An exposed phenylalanine marks the site considered here on the DUF4911 domain-containing protein from Halanaerobiaceae. It belongs to a largely nonpolar helical surface with charged residues around its rim, and the binder is an antibody Fv. All structures and outcomes below are computed predictions, not measurements, and real binding may differ.

Target sequence: MPDTREVMIKVPRKEIVFIDMLFKAYEGLAMVTVDKKEEGLIILDVTEGTKDDVLGILKNLQEKIPLQIIK

Starting design: VH: QVQLVQSGAEVKKPGASVKVSCKASGYDFDRNFIHWVRQAPGQRLEWMGWIVFVLDLKKYSQKFQGRVTITRDTSASTAYMELSSLRSEDTAVYYCAGNNYEYDSGFAFYYWGQGTLVTVSS VL: DIQMTQSPSTLSASVGDRVTITCRASQSVSNEVAWYQQKPGKAPKLLIYDASKLQSGVPSRFSGSGSGTEFTLTISSLQPDDFATYYCQQTYSSKHTFGQGTKVEIK

In silico complex, binder last:
């Protein structure tokens, strides 16, 4: 099943570009979608093989920036 | 006003190491990339690697893998690039560079340090 | 790694000439190409990002175009301040690469 392990997060508007660039730098761990309807909502499309790595990155980021993991 | 200020010129012998610093002011290091780029006399710009400060995450150009180490000191707002096992062909100007998230320059390098000349000679 | 190939390597031109520099990527980089100007002894200066977006403070005689594998930088009417070396860069991959440069000379 290629769907879908979506990891959903909410961040302040000023962090959206940085998050996008960061996951670009991680070479395809997740596909980033910024939700146009809800401010600061970002959808990370992951695989079963990448989900734990993505969550680890997000937990590390939570120590540094205001980031909420919604799921 | 963002500035990237690098350490001064260095002269090294073959086999030595050099560590170049890049101190930022007006730049939020925690949420930014710092890139290192070199340029040998008359040659193209060569990207060497980057660091993301908030995660201490690094990536190196394959050409420099094993010889380059990029580090940070967040309390000093400073990035470092260390190149080991120097050879005469490592003589170059070394630049640090940064992105600009606030003015939407994409992933391009908007901010540049003044450059550090490293000369490797016998 | 994505290779960036510029042409020409050197270009002689007069003030007022239209100058076009080409950059070709070894694989598609979407629109993620930047162009830089560099003068001797100075750091590069960003001119164009995302293939066609003019950086703030850059004169409007500079323009960029292209997508996929082929990109151009155009100077519509060359000025004395424009004699310099120009580099393209792909920003598509986190492992960035630059073209070899194009030196724009007087005459």
């Amino acid at each position: 099943m290629p769907d879908t392990r979506e990891v959903m997060i909410k961040v302040p508007r000023k962090e959206i570009v940085f998050i996008d660039m960061l996951f670009k730098a991680y070479e395809g761990l997740a596909m980033v979608t910024v939700d146009k309807k809800e401010e600061g909502l970002i959808i990370l499309d992951v695989t079963e093989g990448t989900k734990d790595d993505v969550l680890g990155i997000l937990k590390n980021l939570q120590e540094k920036i205001p980031l909420q993991i919604i799921k | 006003q963002v500035q990237l200020v690098q350490s001064g010129a260095e002269v090294k012998k073959p086999g030595a190491s050099v560590k170049v610093s890049c101190k930022a002011s007006g730049y939020d290091f925690d949420r930014n990339f710092i890139h290192w780029v070199r340029q040998a006399p008359g040659q193209r710009l060569e990207w060497m690697g980057w660091i993301v400060f908030v995660l201490d995450l690094k990536k190196y150009s394959q050409k420099f893998q094993g010889r380059v180490t990029i580090t940070r000191d967040t309390s000093a707002s400073t990035a470092y690039m260390e190149l080991s096992s120097l050879r005469s062909e490592d003589t170059a100007v070394y630049y640090c560079a940064g992105n600009n998230y606030e003015y939407d320059s994409g992933f391009a390098f908007y901010y540049w340090g003044q450059g550090t000349l490293v000369t490797v000679s016998s | 790694d994505i290779q960036m190939t510029q042409s020409p390597s050197t270009l002689s031109a007069s003030v007022g000439d239209r100058v076009t520099i080409t950059c070709r990527a070894s694989q598609s980089v979407s629109n993620e190409v930047a162009w830089y100007q560099q003068k001797p002894g100075k750091a590069p200066k960003l001119l164009i990002y995302d293939a066609s977006k003019l950086q703030s403070g850059v004169p409007s005689r500079f323009s960029g175009s292209g997508s996929g594998t082929e990109f151009t930088l155009t100077i519509s009417s060359l000025q004395p301040d424009d004699f310099a070396t120009y580099y393209c860069q792909q920003t598509y991959s986190s492992k960035h690469t630059f073209g070899q440069g194009t030196k724009v000379e007087i005459k």

Binder residues carry H: for the heavy chain or L: for the light chain, and target residues have no prefix. Numbering is sequential along each chain. At the start, all three heavy-chain CDR loops meet the phenylalanine, F18, while the light chain reaches K24 and A25. Each step mutates the incumbent, the best design so far.

Step 1 combines H:V52A, H:V54I and H:L57W in CDR-H2. H:V52 rests against F18 and L22, H:V54 against F18, L61 and K64, and H:L57 against Y26. Together, the changes decrease the binder's predicted affinity and are dropped. No reliable bound structure emerges. Alanine may leave a gap, or the larger side chains may crowd the helices, but their effects cannot be separated.

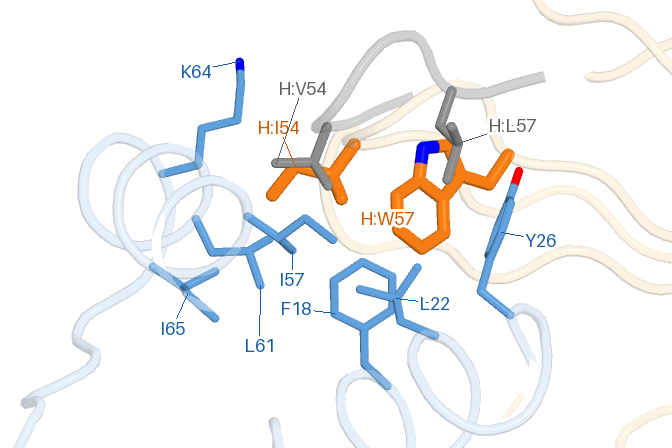
H:V54I and H:L57W near F18, Y26, L61 and K64, with old side chains in gray, new ones in orange and target residues in blue. Dashes in these pictures mark polar contacts in a single prediction; some don't hold up in repeat predictions, and the text doesn't count them.

Step 2 introduces H:R31Y, H:L55Y and H:N99L. In CDR-H1, H:R31 forms a salt bridge with E15, touches F18 and I65, and lies near K14. H:L55 in CDR-H2 contacts L22, Y26, N60 and L61, and H:N99 in CDR-H3 contacts M21. Relative to the incumbent, the variant is predicted to be a poorer binder. Its placement is uncertain, and both the missing charge pair and the added bulk are plausible causes.

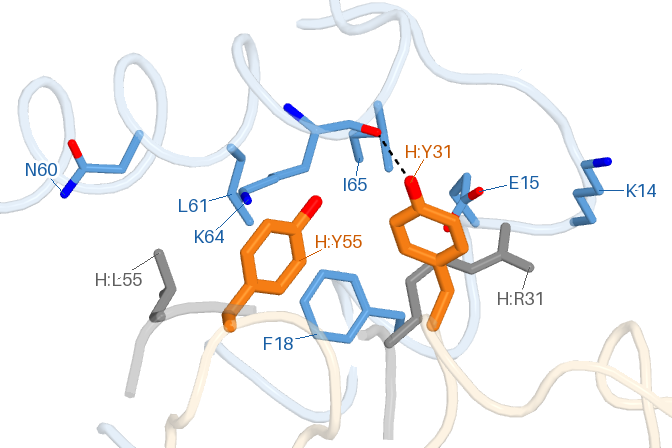
H:L55Y and H:R31Y with target residues including E15, F18, N60 and L61.

Step 3 tests H:F33L in CDR-H1, replacing a ring that lies against M21 and A25. The computed verdict is that binding worsens. The new contacts cannot be assigned with confidence, but in this sequence context the smaller leucine may fill the space less well.

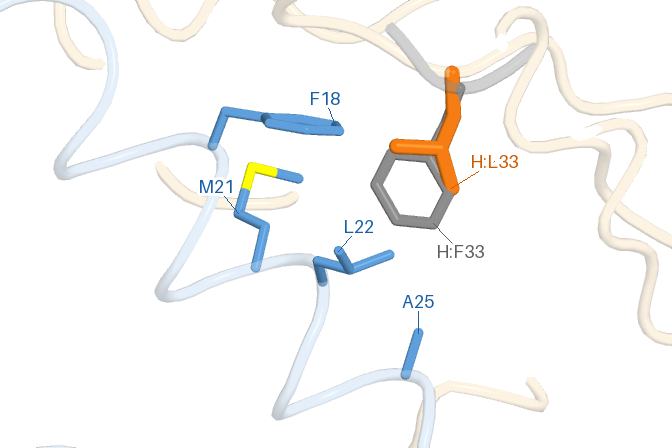
H:F33L laid onto the earlier design's pose, beside F18, M21, L22 and A25.

Step 4 joins H:R31Y and H:F33L with L:V29I in CDR-L1. The arginine pairs with E15 and the phenylalanine covers M21 and A25, whereas L:V29 has no consistent target contact. Introducing the set lowers predicted affinity, so the starting design remains the incumbent. The complex is poorly defined, and the loss cannot be apportioned among the mutations.

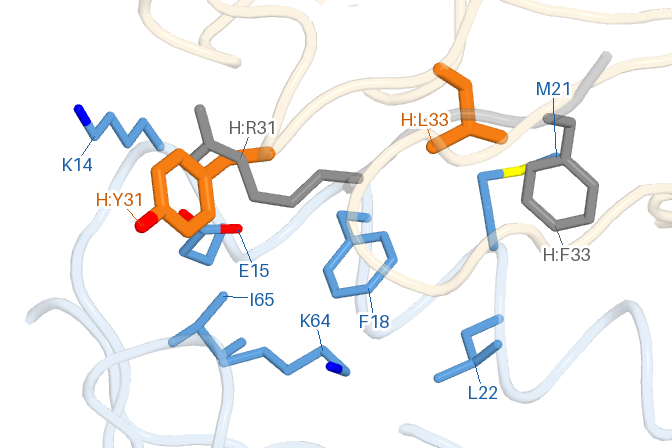
H:R31Y and H:F33L near K14, E15, F18 and M21.

Step 5 makes H:V52L, lengthening the CDR-H2 side chain that touches F18 and L22. The takeaway is that predicted binding improves, and the mutation is carried forward. H:L52 contacts F18 alone. H:V54 loses L61 and L:T91 loses its backbone hydrogen bond to K24, while H:R31 is no longer close to the like-charged K14. A better fit against F18 or reduced repulsion may outweigh the lost contacts.

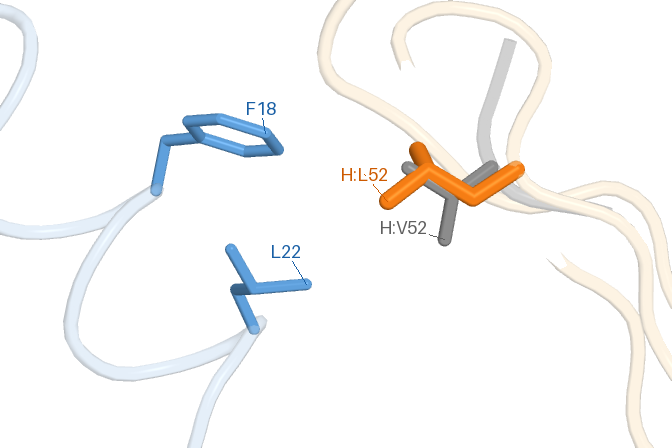
H:V52L beside F18 and L22.

Step 6 applies H:R31Y alone, replacing the arginine that pairs with E15 and leans on F18. Once it is in the sequence, affinity is expected to be far lower. No dependable arrangement is found. Tyrosine could in principle pack against F18, but it has no positive charge, which suggests that the E15 salt bridge matters.

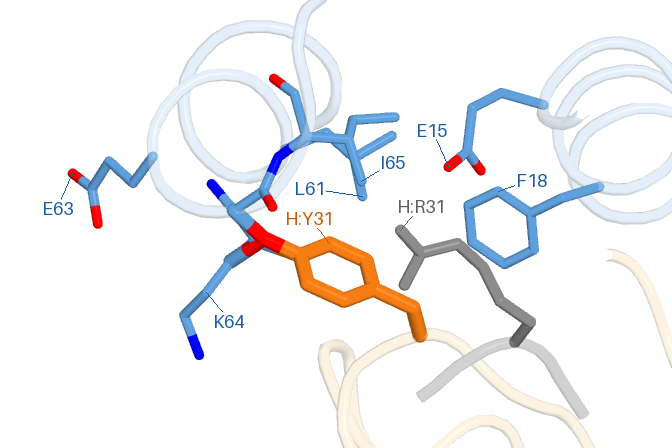
H:R31Y with E15, F18, K64 and I65 among the surrounding target residues.

Step 7 makes H:N99I at the base of CDR-H3, where asparagine touches M21. This change sharply decreases the binder's modelled affinity. The variant has no well-defined position on the target. Although isoleucine is chemically suited to methionine, its branching next to the backbone or its lack of an amide may disturb the loop.

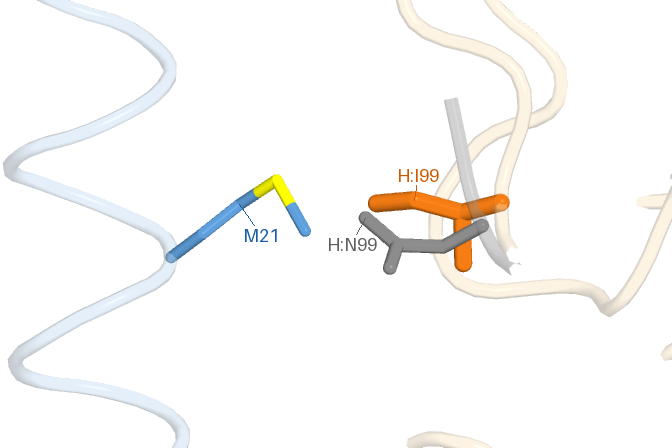
H:N99I superimposed on the earlier design's pose, next to M21.

Step 8 combines H:F33L, H:L55F and H:S105T. H:F33 meets M21 and A25, H:L55 sits among L22, N60 and L61, and H:S105 in CDR-H3 only grazes V17, D20, M21 and K24. Compared with the incumbent, the result is a much poorer binder in the prediction. Its contacts are unresolved. A ring at H:55 may be too bulky for the space between the helices, though that mutation is not isolated.

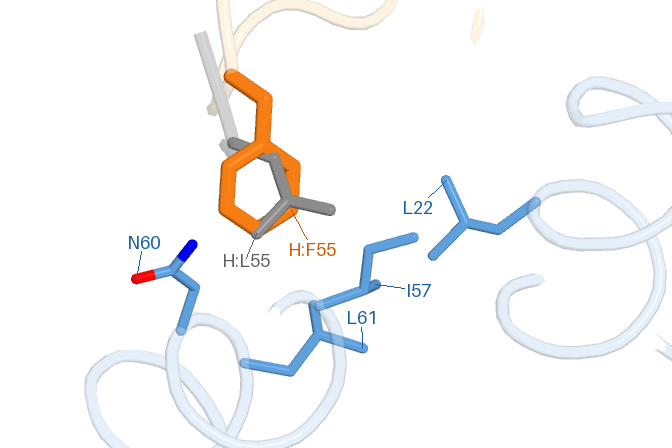
H:L55F among L22, I57, N60 and L61.

Step 9 introduces H:L52N, H:L55D and H:F107D. H:L52 contacts F18, H:L55 contacts L22, N60 and L61, and H:F107 in CDR-H3 covers M21, K24 and A25. By the computed verdict, binding worsens. No trustworthy complex is obtained. Burying polar or charged groups against nonpolar surface costs them their hydration, which probably contributes.

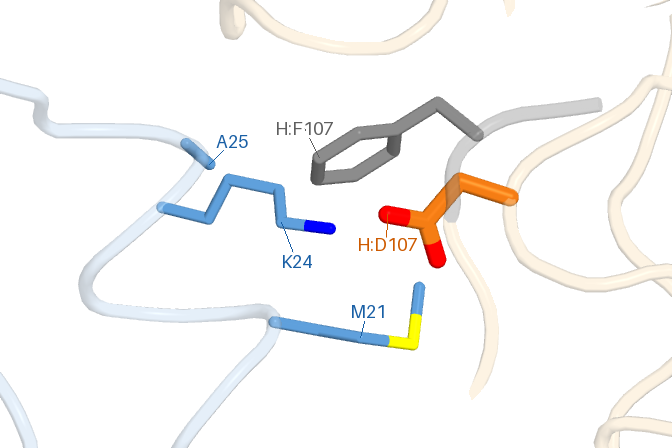
H:F107D placed on the earlier design's pose, facing M21, K24 and A25.

Step 10 makes H:V54L in CDR-H2, where valine now touches only K64. Introducing it raises the binder's predicted affinity, and the variant becomes the incumbent. H:L54 reaches F18 as well as K64, so its extra length may help it span the two helices. Elsewhere, H:K58 gains a backbone hydrogen bond to Y26 and L:S94 a hydrogen bond to E27, while packing is lost between H:L55 and L22, H:N99 and M21, and H:Y101 and F18. Some of the benefit may come from this wider adjustment.

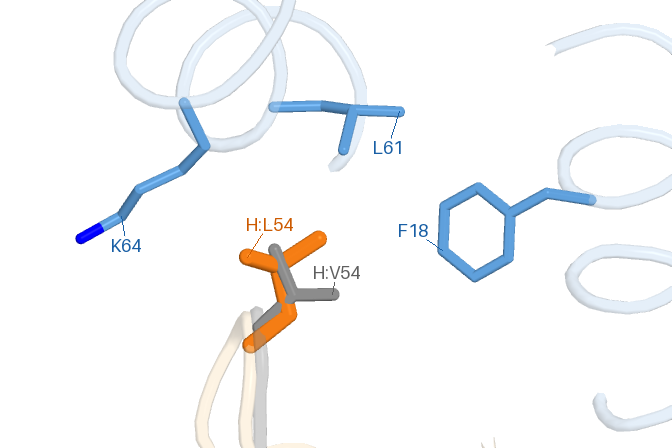
H:V54L beside F18, L61 and K64.

Step 11 tests H:N99T, at an asparagine that by now only brushes M21. The upshot is that predicted binding deteriorates. H:T99 does pack against M21 and H:Y101 regains F18, but the bond from H:K58 to Y26 disappears. Threonine shares isoleucine's branching next to the backbone, so that shape may suit this position poorly.

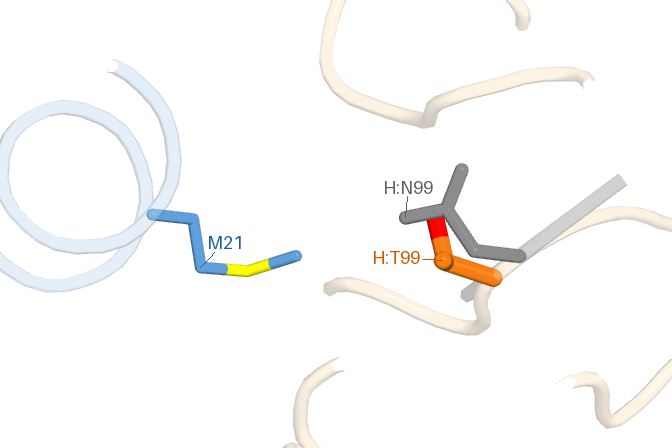
H:N99T next to M21.

Step 12 makes H:L57R, replacing the CDR-H2 leucine that rests on Y26. With this mutation in place, affinity is expected to be much lower. The binding geometry is uncertain. A long, charged side chain is probably hard to accommodate on the mostly nonpolar surface around Y26.

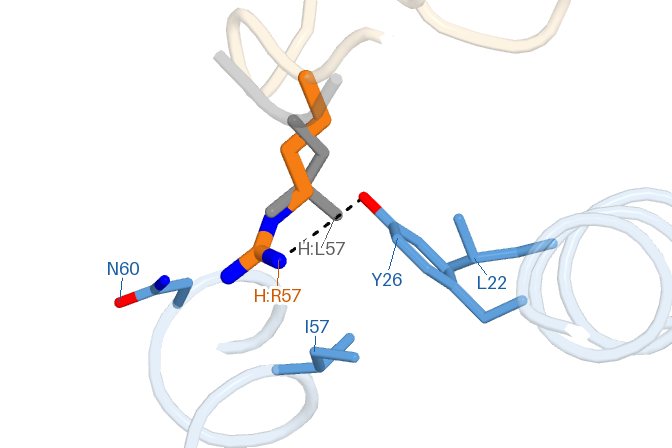
H:L57R near L22, Y26, I57 and N60.

Step 13 introduces H:F107Y, adding a hydroxyl to the ring that covers M21, K24 and A25. The change decreases the binder's computed affinity. H:Y107 keeps only K24, and a hydrogen bond from L:S93 to E27 is lost. The hydroxyl may need room or solvent and so draw the ring off M21 and A25.

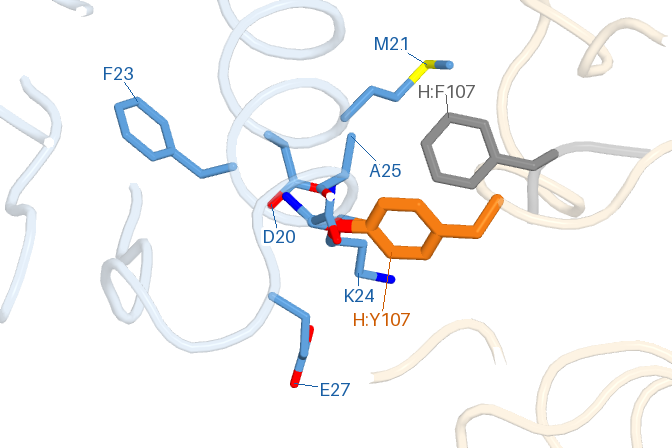
H:F107Y with target residues including M21, K24, A25 and E27.

Step 14 makes H:R31D, reversing the charge of the residue that pairs with E15 and touches F18. Relative to the incumbent, this is predicted to give a far poorer binder. No clear binding mode results. Aspartate would be expected to repel E15, and together with the tyrosine result this points to a need for positive charge here.

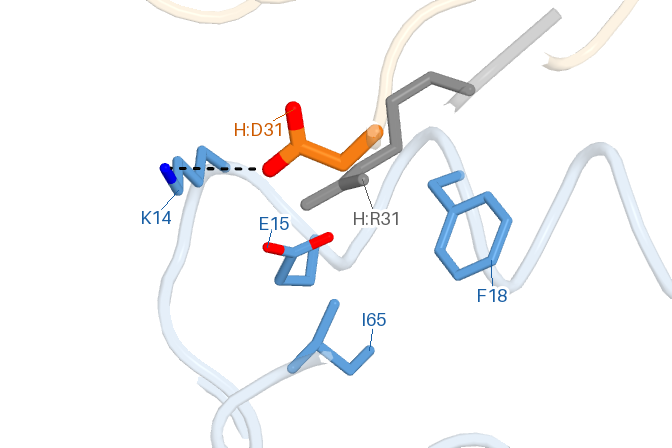
H:R31D near K14, E15, F18 and I65.

Step 15 tests H:F33S, at a ring that currently contacts M21, L22 and A25. The modelled verdict is that binding worsens greatly. The variant cannot be placed reliably, but a small polar serine would probably leave this hydrophobic patch uncovered.

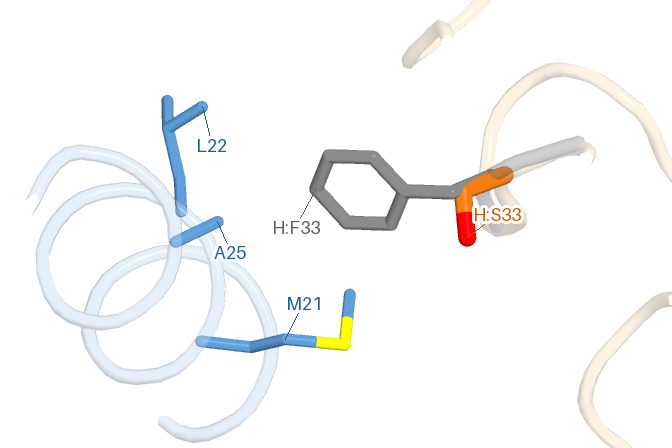
H:F33S overlaid on the earlier design's pose, beside M21, L22 and A25.

Step 16 returns to H:F33L, replacing the same ring against M21, L22 and A25. Introducing it keeps predicted affinity about the same, and the incumbent stays. H:L33 holds only M21, while H:Y101 gains packing with V17 and a hydrogen bond to D20, which may compensate. The same mutation is unfavorable in step 3, so the leucines since added at H:52 and H:54 appear to make the ring dispensable.

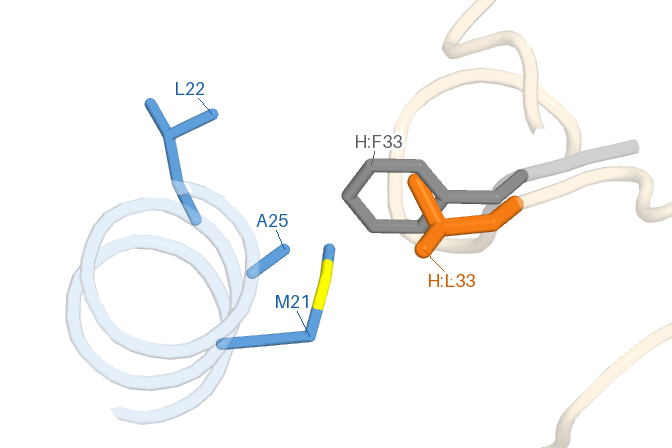
H:F33L beside M21, L22 and A25.

Step 17 makes L:H96G in CDR-L3, where histidine has no persistent contact with the target. The takeaway is that modelled binding improves, and the mutation is kept. Glycine makes no regular contact either. H:Y101 gains V17 and H:S105 gains a backbone hydrogen bond to K24, while the salt bridge from L:E32 to K24 and the hydrogen bonds from L:S93 and L:S94 to E27 are lost. These exchanges do not clearly explain the gain, though removing the side chain may let neighboring loops settle differently.

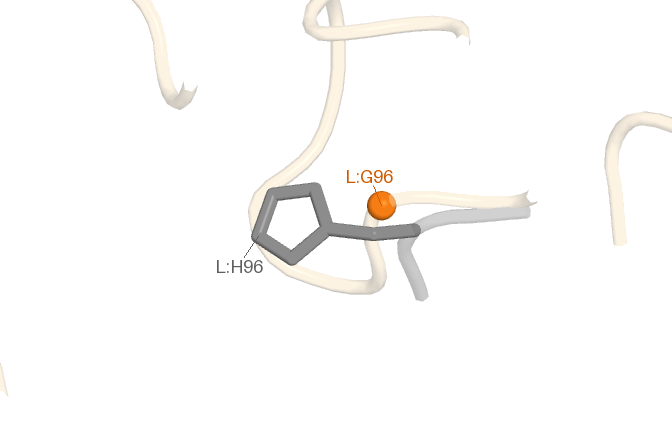
L:H96G, with no target residue close enough to be drawn.

Step 18 combines H:F33L, H:K58T and L:S93T. H:F33 now touches only A25, H:K58 in CDR-H2 makes a backbone hydrogen bond to Y26, and L:S93 in CDR-L3 scarcely reaches E27. Once these are in the sequence, affinity is expected to be higher, and all three are retained. H:L33 contacts M21, H:T58 preserves the bond to Y26, and L:T93 packs against E27. H:L55 also regains L22 and adds a backbone hydrogen bond to N60, and H:Y101 returns to F18. The interface seems to fit more closely, but no single mutation can take the credit.

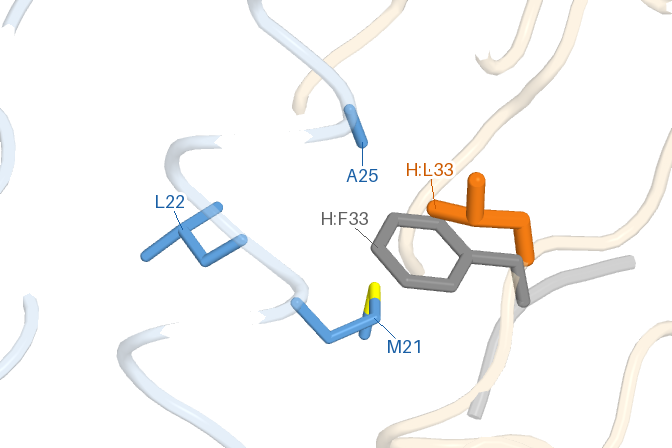
H:F33L with M21, L22 and A25.

The design from step 18 is the best overall and is predicted to bind far better than the start. It carries H:F33L, H:V52L, H:V54L, H:K58T, L:S93T and L:H96G.

Final design: VH: QVQLVQSGAEVKKPGASVKVSCKASGYDFDRNLIHWVRQAPGQRLEWMGWILFLLDLTKYSQKFQGRVTITRDTSASTAYMELSSLRSEDTAVYYCAGNNYEYDSGFAFYYWGQGTLVTVSS VL: DIQMTQSPSTLSASVGDRVTITCRASQSVSNEVAWYQQKPGKAPKLLIYDASKLQSGVPSRFSGSGSGTEFTLTISSLQPDDFATYYCQQTYTSKGTFGQGTKVEIK

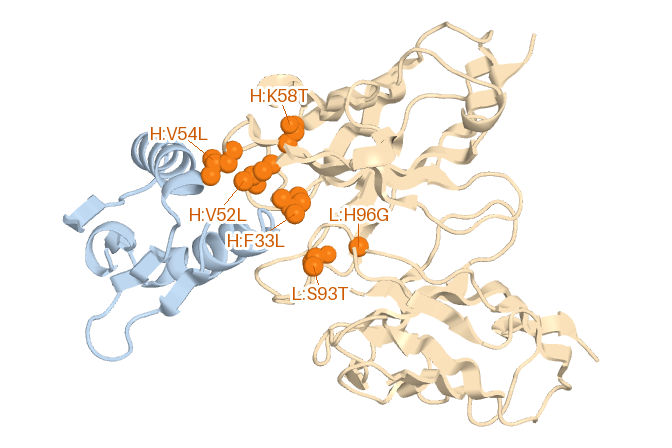
The whole final complex, with the target in pale blue, the binder in pale orange and side chains that differ from the start as orange spheres.

Against this target, the predictions favor a leucine-rich CDR-H2. Leucine is preferred to valine at H:52 and H:54, both against F18, while H:L55 covers L22, N60 and L61, and H:L57 covers Y26 and I57. Aromatic side chains complete the nonpolar core, with H:W50 on A25 and Y26, H:Y101 on V17, F18 and M21, and H:F107 on M21, K24 and A25. H:33 calls for a hydrophobic residue, with leucine serving only in a suitable background. At the rim, the favored design keeps arginine at H:31 opposite E15, makes backbone hydrogen bonds at K24, Y26 and N60, and sets L:T93 and L:S94 against E27 and A25. Away from direct contact, it has asparagine at H:99 and glycine at L:96.

The predictions disfavor removing or reversing the charge at H:31, serine at H:33, arginine at H:57, isoleucine or threonine at H:99, and even an added hydroxyl at H:107. Rings or aspartate at H:55 are also suspect, although that evidence comes only from combined mutations.